A minibinder against a PilT protein domain protein from the TACK group

The surface that this binder covers on its target, a PilT protein domain protein from the TACK group, is built mostly from helices, with loops at their ends. It mixes acidic and basic side chains with aliphatic and aromatic ones. The binder is a helical protein of 70 residues.

Target sequence: MARYVIDASSIIEVVMRLREDAISFLEECVSADLVLYEIGNFLWKTRYSELLEPFRHVLEFIPLESVGLNHEVLKIANDERLTYYDAVYLYLSRRRGLQLISEDNDLVRRGAITVQQALGK

Starting binder sequence: MKTIKEQAEEILRENPEAKEVYEEIASLLKDGSSAERVMASKLVAERMREEFPDSISEEDVEIIEEAFKN

Computed backbone of the complex, before any changes:
């Protein structure tokens, strides 16, 4: 069973911080399918096309849930003053009853922990 | 007391090549969302660790990273 919901910022941190151990950690995580587009757009903006295949490989180990257009997500976004994109991850965390991992201060203020915190550091 | 941005500016001033890396990535993200800046801050931190290990301490990397994402 998954222990965490993880967003795009934290997937990047896990890959960079844990390197070869990243997959073991990510197998304990679930995320939203949105994360694929966030990482793809990030690689496009930063001109880091060479990282596409490494990220694609790592992402295959994370169960992804389809969330899409959802009135409960929009309500969370409005109530918490988050973007819809951030609200997707908070929604999934609350729906699954799983701890959210994020490097985004907006989500940390809403109960997420950082990768460093999840590792006990 | 100095702000995190002022601390990062001092570190980068003393490390011109690191400042170039910081500004290159910042330029690529100038129209980016808050989430995109958070993701890019991880890239900035990794570049600092890999390229400037003898001139930028891990504590200073963390300062630079936090300044970048805000």
């Amino acid at each position: 069973m998954a222990r965490y919901v993880i967003d795009a910022s934290s997937i990047i941190e896990v890959v960079m911080r844990l390197r070869e151990d990243a997959i073991s950690f990510l197998e304990e995580c679930v995320s939203a399918d949105l994360v694929l587009y966030e990482i793809g757009n990030f690689l496009w903006k930063t001109r880091y096309s060479e990282l596409l295949e490494p990220f694609r490989h790592v992402l295959e180990f994370i169960p992804l849930e389809s969330v899409g257009l959802n009135h409960e997500v929009l309500k969370i976004a409005n109530d918490e003053r988050l973007t819809y994109y951030d609200a997707v991850y908070l929604y999934l965390s609350r729906r699954r009853g799983l701890q959210l991992i994020s490097e985004d201060n907006d989500l940390v203020r809403r109960g997420a922990i950082t990768v460093q915190q999840a590792l006990g550091k | 007391m100095k702000t995190i941005k002022e601390q990062a500016e001092e570190i980068l001033r003393e490390n011109p090549e690191a400042k170039e890396v910081y500004e290159e990535i910042a330029s690529l993200l100038k129209d980016g969302s808050s989430a995109e800046r958070v993701m890019a801050s991880k890239l900035v931190a990794e570049r600092m660790r890999e390229e400037f290990p003898d001139s930028i301490s891990e504590e200073d990397v963390e300062i630079i990273e936090e300044a970048f994402k805000n």

All structures here are generated by a model, and all effects on binding are predicted from them rather than measured. Each mutant is compared with the parent sequence, meaning the best design up to that point.

Leu29→Arg, in the binder's second helix, has a negative predicted effect. A hydrophobic side chain becomes a charged one, but neither version can be placed reliably on the target, so contacts offer no explanation.

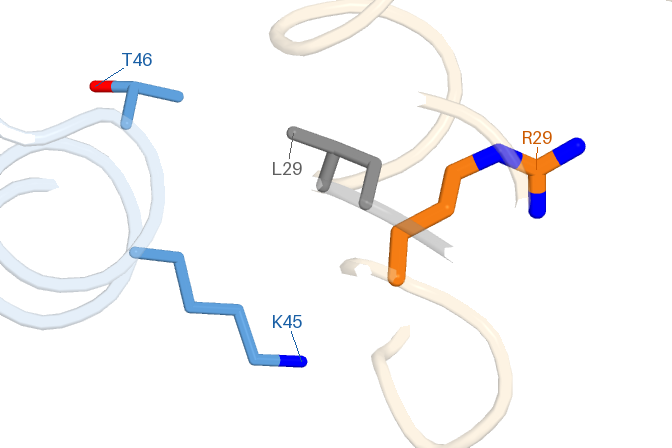
Leu29→Arg, with the old side chain in gray, the new one in orange, and target Lys45 and Thr46 in blue. Here and below, any dashes link polar atoms that lie close in one sampled model; a bond that most other predictions lack is treated as absent in the text.

Leu28→Glu, one position earlier, is disfavored by the calculation. The added charge is negative this time, and the binding geometry remains too uncertain to interpret.

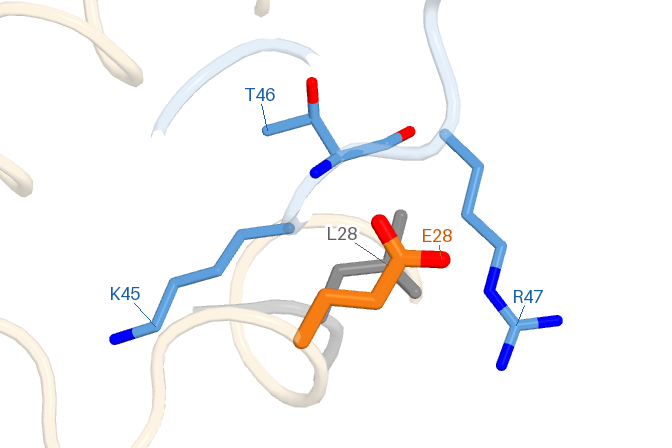
Leu28→Glu with target Lys45, Thr46 and Arg47.

Gly32→Gln, in the following loop, is predicted to be damaging. Glycine allows backbone turns that other residues make less easily, which may matter here, although there is no dependable complex to inspect.

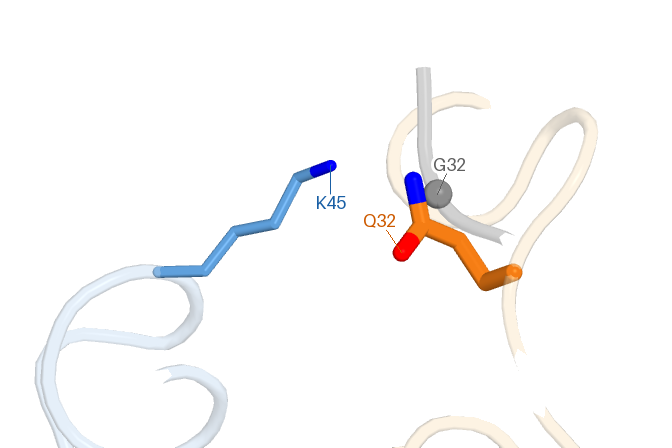
Gly32→Gln with target Lys45.

Ala35→Arg, in the third helix, is predicted to be advantageous. The binder now takes a well-defined position, with Arg35 forming salt bridges to target Glu38, Asp86 and Asp104 and resting against Tyr85. A long, positive side chain suits this acidic cluster and probably anchors the helix. This mutant becomes the parent sequence.

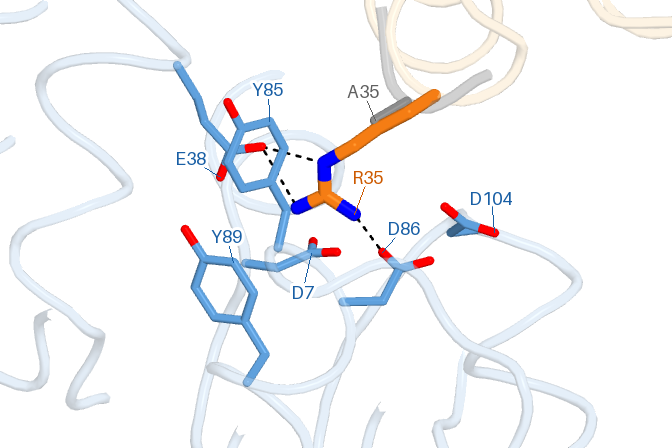
Ala35→Arg with target Asp7, Glu38, Tyr85, Asp86 and Asp104.

For Met39→Ser, a turn further along, the predicted effect is strongly negative. Methionine lies against target Ala8, Ser9, Ile12, Glu38 and Phe42, whereas the serine mutant has no reliable placement. A small polar group presumably leaves this largely nonpolar pocket unfilled.

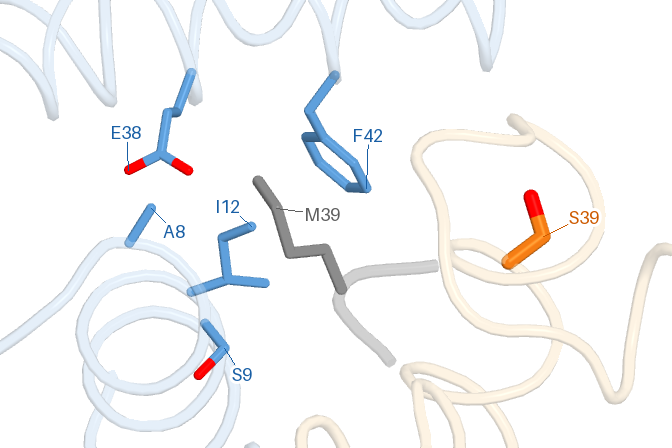
Met39→Ser, laid onto the parent's pose, with target Ala8, Ser9, Ile12, Glu38 and Phe42.

The calculation heavily disfavors Arg35→Ile. Isoleucine cannot replace the salt bridges to the target's acidic cluster, and the binder's position becomes uncertain again.

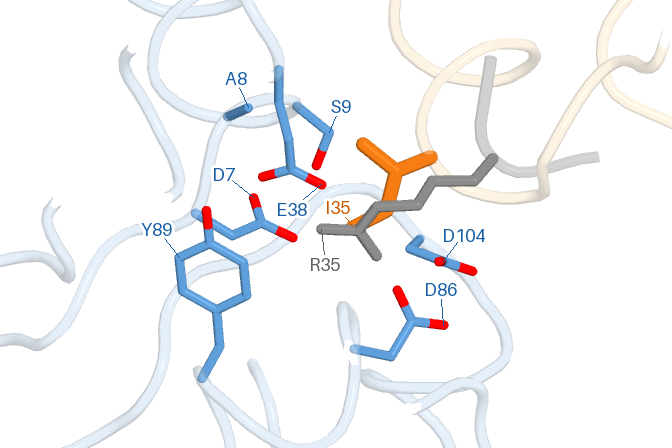
Arg35→Ile with target Asp7, Glu38, Asp86 and Asp104.

Leu43→Phe, also in the third helix, is predicted to be damaging. Leucine touches target Met16, Phe42, Thr46 and Tyr48. The larger, rigid ring may fit poorly among them, though the mutant's placement is too doubtful to confirm this.

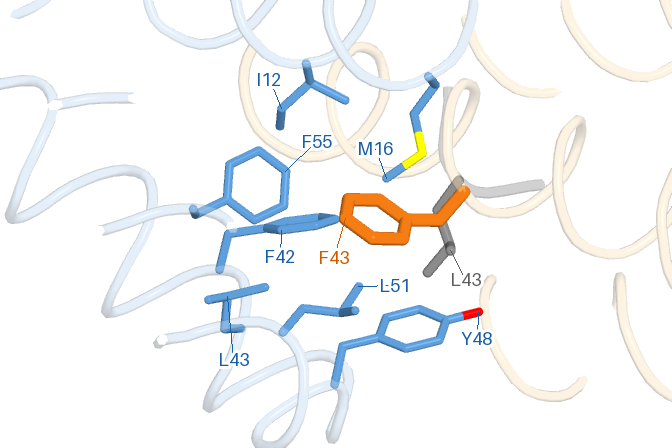
Leu43→Phe with target Ile12, Met16, Phe42 and Tyr48.

Leu43→Pro has a strongly negative predicted effect. No trustworthy arrangement replaces the leucine's packing. Proline lacks the backbone hydrogen that a helix needs for hydrogen bonding, so it probably distorts the segment carrying binder Arg35 and Met39.

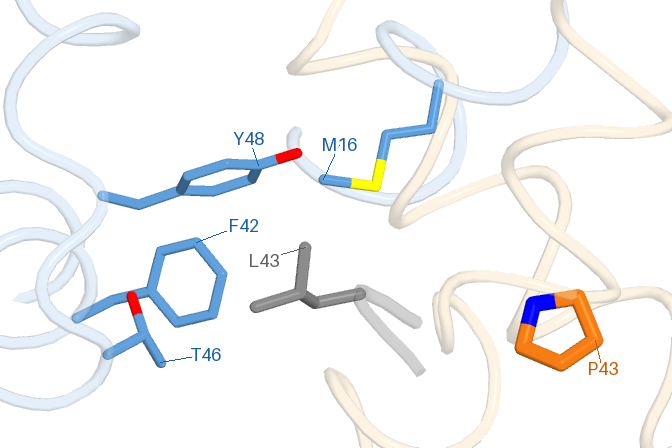
Leu43→Pro, laid onto the parent's pose, with target Met16, Phe42, Thr46 and Tyr48.

Arg35→Pro is disfavored by the calculation. Proline only grazes target Asp86 and Asp104, where arginine forms salt bridges. Binder Val38 gains a contact with Asp104, apparently too little to compensate.

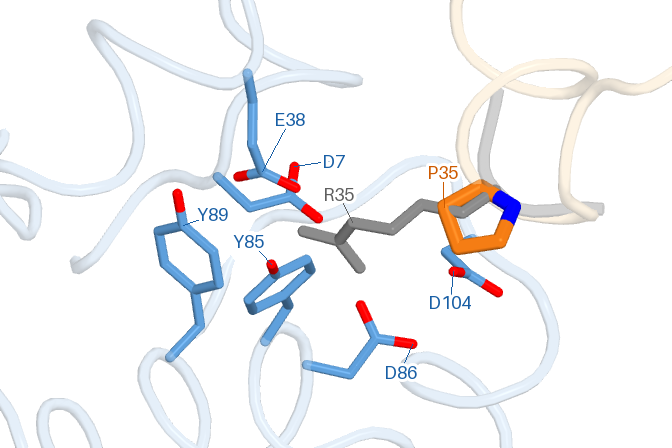
Arg35→Pro with target Glu38, Tyr85, Asp86 and Asp104.

The predicted effect of Arg35→Thr is negative. Threonine makes a hydrogen bond to target Asp86, while binder Val38 gains contact with target Asp104 and binder Met39 with target Ile39. A neutral hydroxyl seems a poor substitute for a charge that spans the cluster.

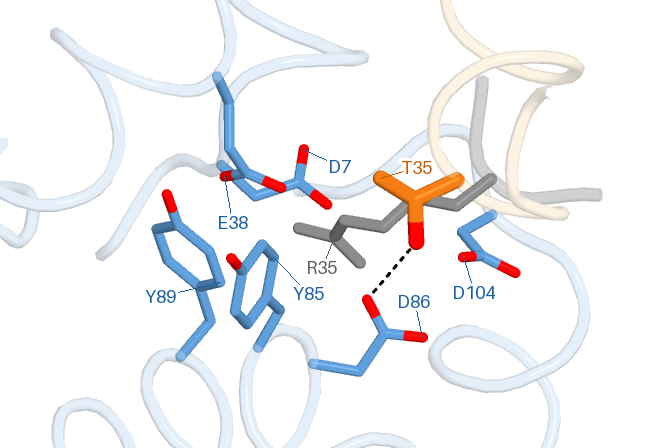
Arg35→Thr with target Glu38, Tyr85, Asp86 and Asp104.

Arg35→Val is predicted to be very damaging. Valine resembles threonine in shape but has no hydroxyl to offer the acids, and the binder's position is no longer clear. Every alternative tried here lacks arginine's reach and charge, the likely reason that Arg35 stays.

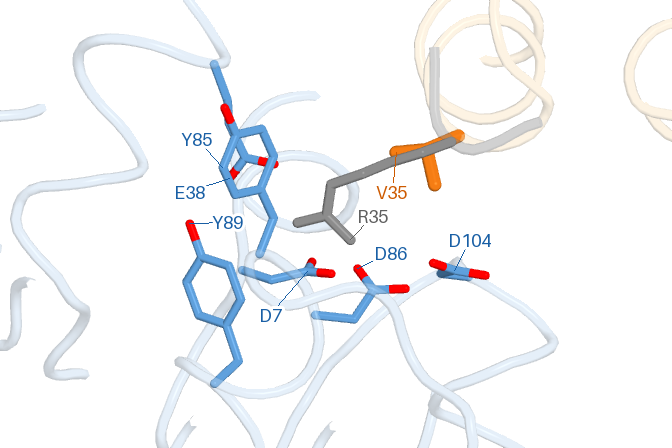
Arg35→Val with target Glu38, Tyr85, Asp86 and Asp104.

Leu43→Ala is predicted to be tolerated, ranking about level with the parent sequence. Alanine still touches target Phe42, Thr46 and Tyr48, though not Met16. The salt bridges from binder Glu36 to target Lys45 and from binder Glu50 to target Arg19 also disappear, at no evident net cost. Position 43 seems to accept a smaller, helix-friendly residue, but the parent sequence keeps leucine.

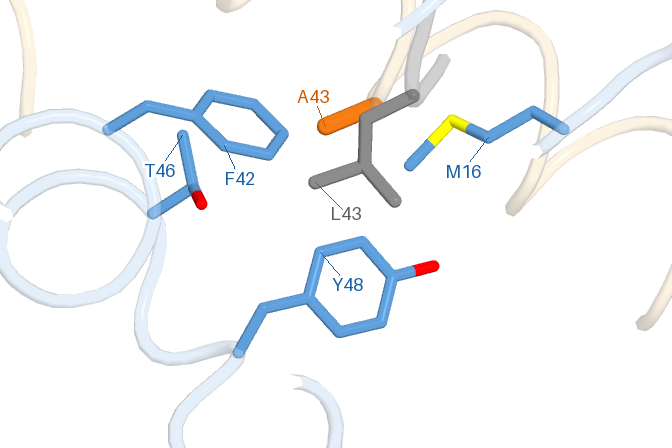
Leu43→Ala with target Met16, Phe42, Thr46 and Tyr48.

Glu36→Trp, in the third helix, is strongly disfavored by the calculation. Glutamate hydrogen-bonds to target Asn41 and lies along Lys45, pairing with its charge. With tryptophan the complex is poorly defined, suggesting that a bulky, neutral ring does not suit this polar spot.

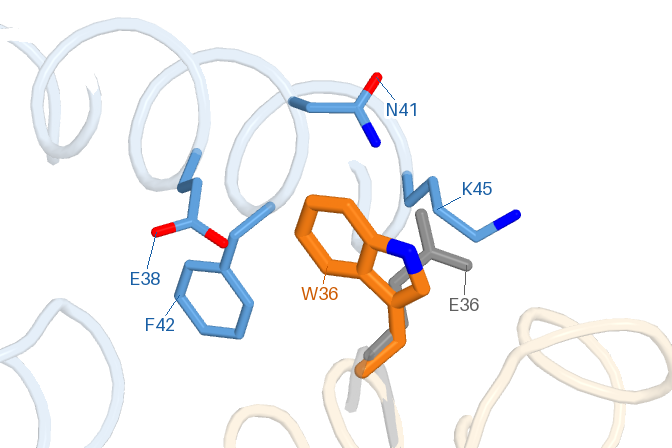
Glu36→Trp with target Glu38, Asn41, Phe42 and Lys45.

Glu46→Trp, further along that helix, has a positive predicted effect. Glutamate touches target Met16 and forms a salt bridge with Arg19, whereas tryptophan gives up the bridge and lies against Met16 and Tyr48. Covering nonpolar surface plausibly outweighs the lost ion pair. Trp46 joins Arg35 in the parent sequence.

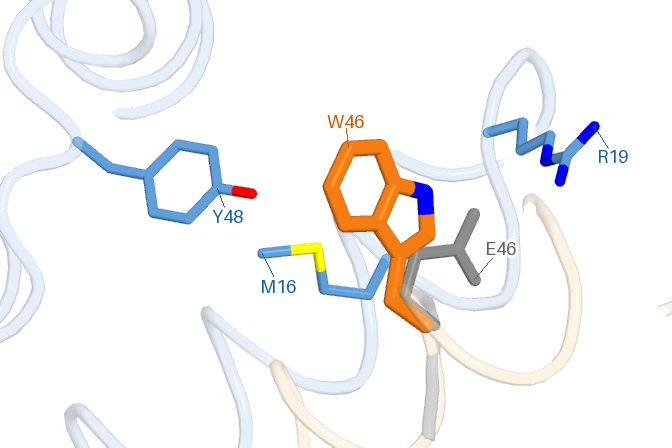
Glu46→Trp with target Met16, Arg19 and Tyr48.

Lys69→Arg, in the fourth helix, is favored by the calculation. Both residues hydrogen-bond to the backbone of target Glu103, and binder Trp46 loses its contact with target Tyr48, so the contacts do not explain the gain. Arg69 is carried forward.

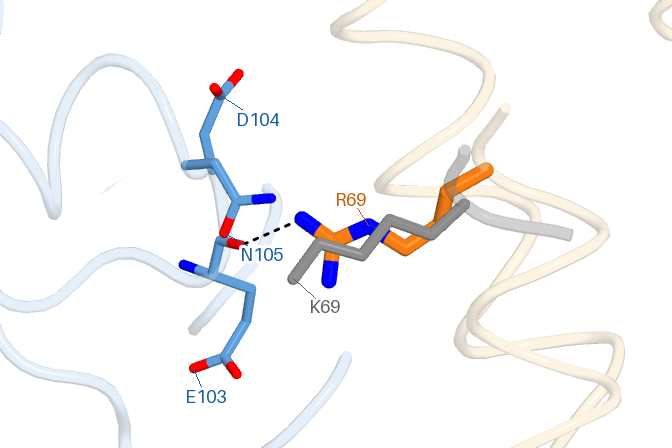
Lys69→Arg with target Glu103, Asp104 and Asn105.

Glu36→Tyr is predicted to be severely damaging. Tyrosine keeps a hydrogen bond to target Asn41 and leans on Asn41 and Phe42, but abandons Lys45. Since the Leu43→Ala mutant loses the same salt bridge without a clear penalty, aromatic bulk at position 36 may matter as well as the missing charge.

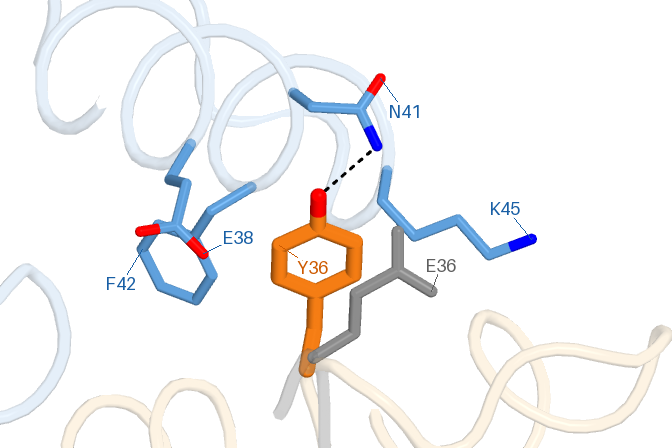
Glu36→Tyr with target Glu38, Asn41, Phe42 and Lys45.

For Met39→Tyr, the predicted effect is strongly negative. Tyrosine meets the same pocket residues as methionine and adds a hydrogen bond to target Glu38. Elsewhere, binder Arg35 gains a hydrogen bond to target Thr83, binder Trp46 regains target Tyr48, and binder Glu62 pairs with target Arg17. However, Arg35 loses the salt bridges it makes in this parent to target Asp7 and Asp104, and binder Val38 leaves target Glu103. The ring may shift the helix enough to weaken its anchor, so added contacts need not mean a better interface.

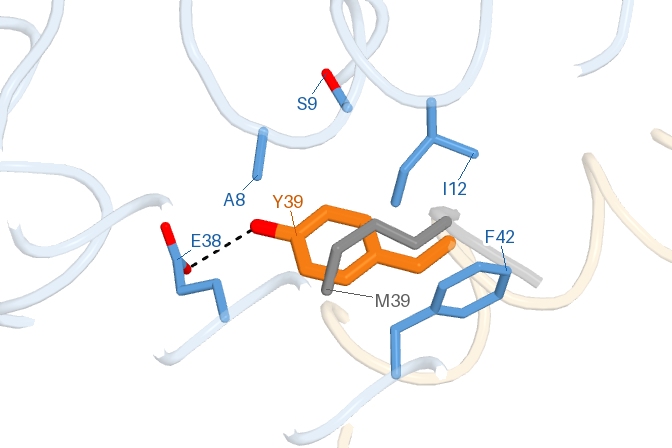
Met39→Tyr with target Ala8, Ser9, Ile12, Glu38 and Phe42.

The calculation disfavors Leu28→Pro. Leucine rests on target Thr46 and Arg47, while proline touches Lys45 and Arg47. Altered packing, strain in the second helix, or both could be responsible.

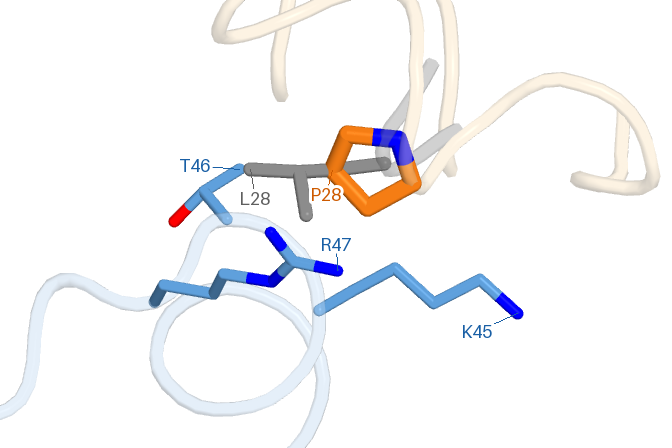
Leu28→Pro with target Lys45, Thr46 and Arg47.

Glu58→Asp, in the fourth helix, has a negative predicted effect. Glutamate just brushes target Arg17, and the shorter aspartate makes no consistent contact with the target. So marginal a contact is at most a partial explanation.

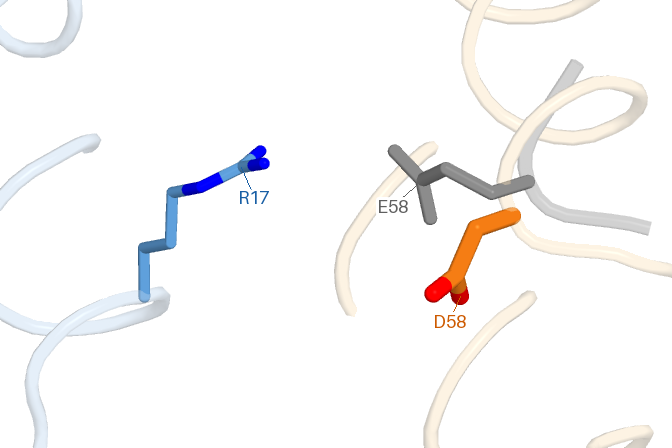
Glu58→Asp with target Arg17.

The best design overall carries Ala35→Arg, Glu46→Trp and Lys69→Arg. The calculation favors it greatly over the starting sequence, and its interface is modelled with confidence.

Final binder sequence: MKTIKEQAEEILRENPEAKEVYEEIASLLKDGSSRERVMASKLVAWRMREEFPDSISEEDVEIIEEAFRN

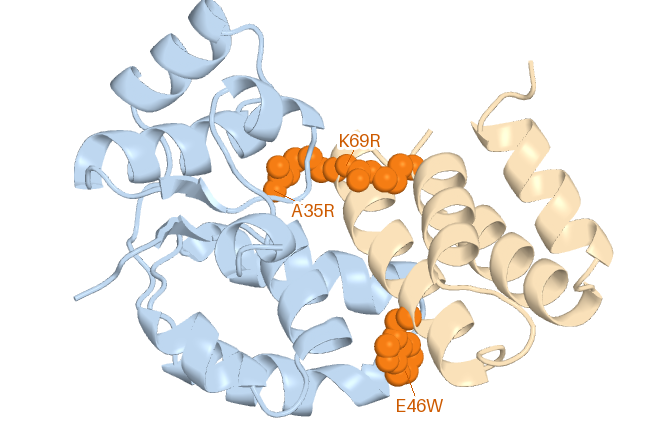
The final complex, with the target in pale blue, the binder in pale orange, and the changed side chains Arg35, Trp46 and Arg69 as orange spheres.

Against this target, the predictions favor a binder whose third helix carries most of the interface. They call for arginine at position 35 to reach target Asp7, Glu38, Asp86 and Asp104, glutamate at 36 to meet target Asn41 and Lys45, and flexible, nonpolar methionine at 39 for the pocket by target Ile12 and Phe42. Position 43 takes leucine or alanine, and tryptophan is preferred to glutamate at 46, over target Met16. In the same helix, Lys42 pairs with target Glu13 and Glu103, and Glu50 with target Arg19, although no mutant tests those positions directly.

Outside that helix, the predictions favor arginine at 69 and keeping binder Leu28, Leu29, Gly32 and Glu58. They argue against short, uncharged side chains at 35, aromatic rings at 36, 39 or 43, a small polar residue at 39, and proline at the helical positions 28, 35 and 43.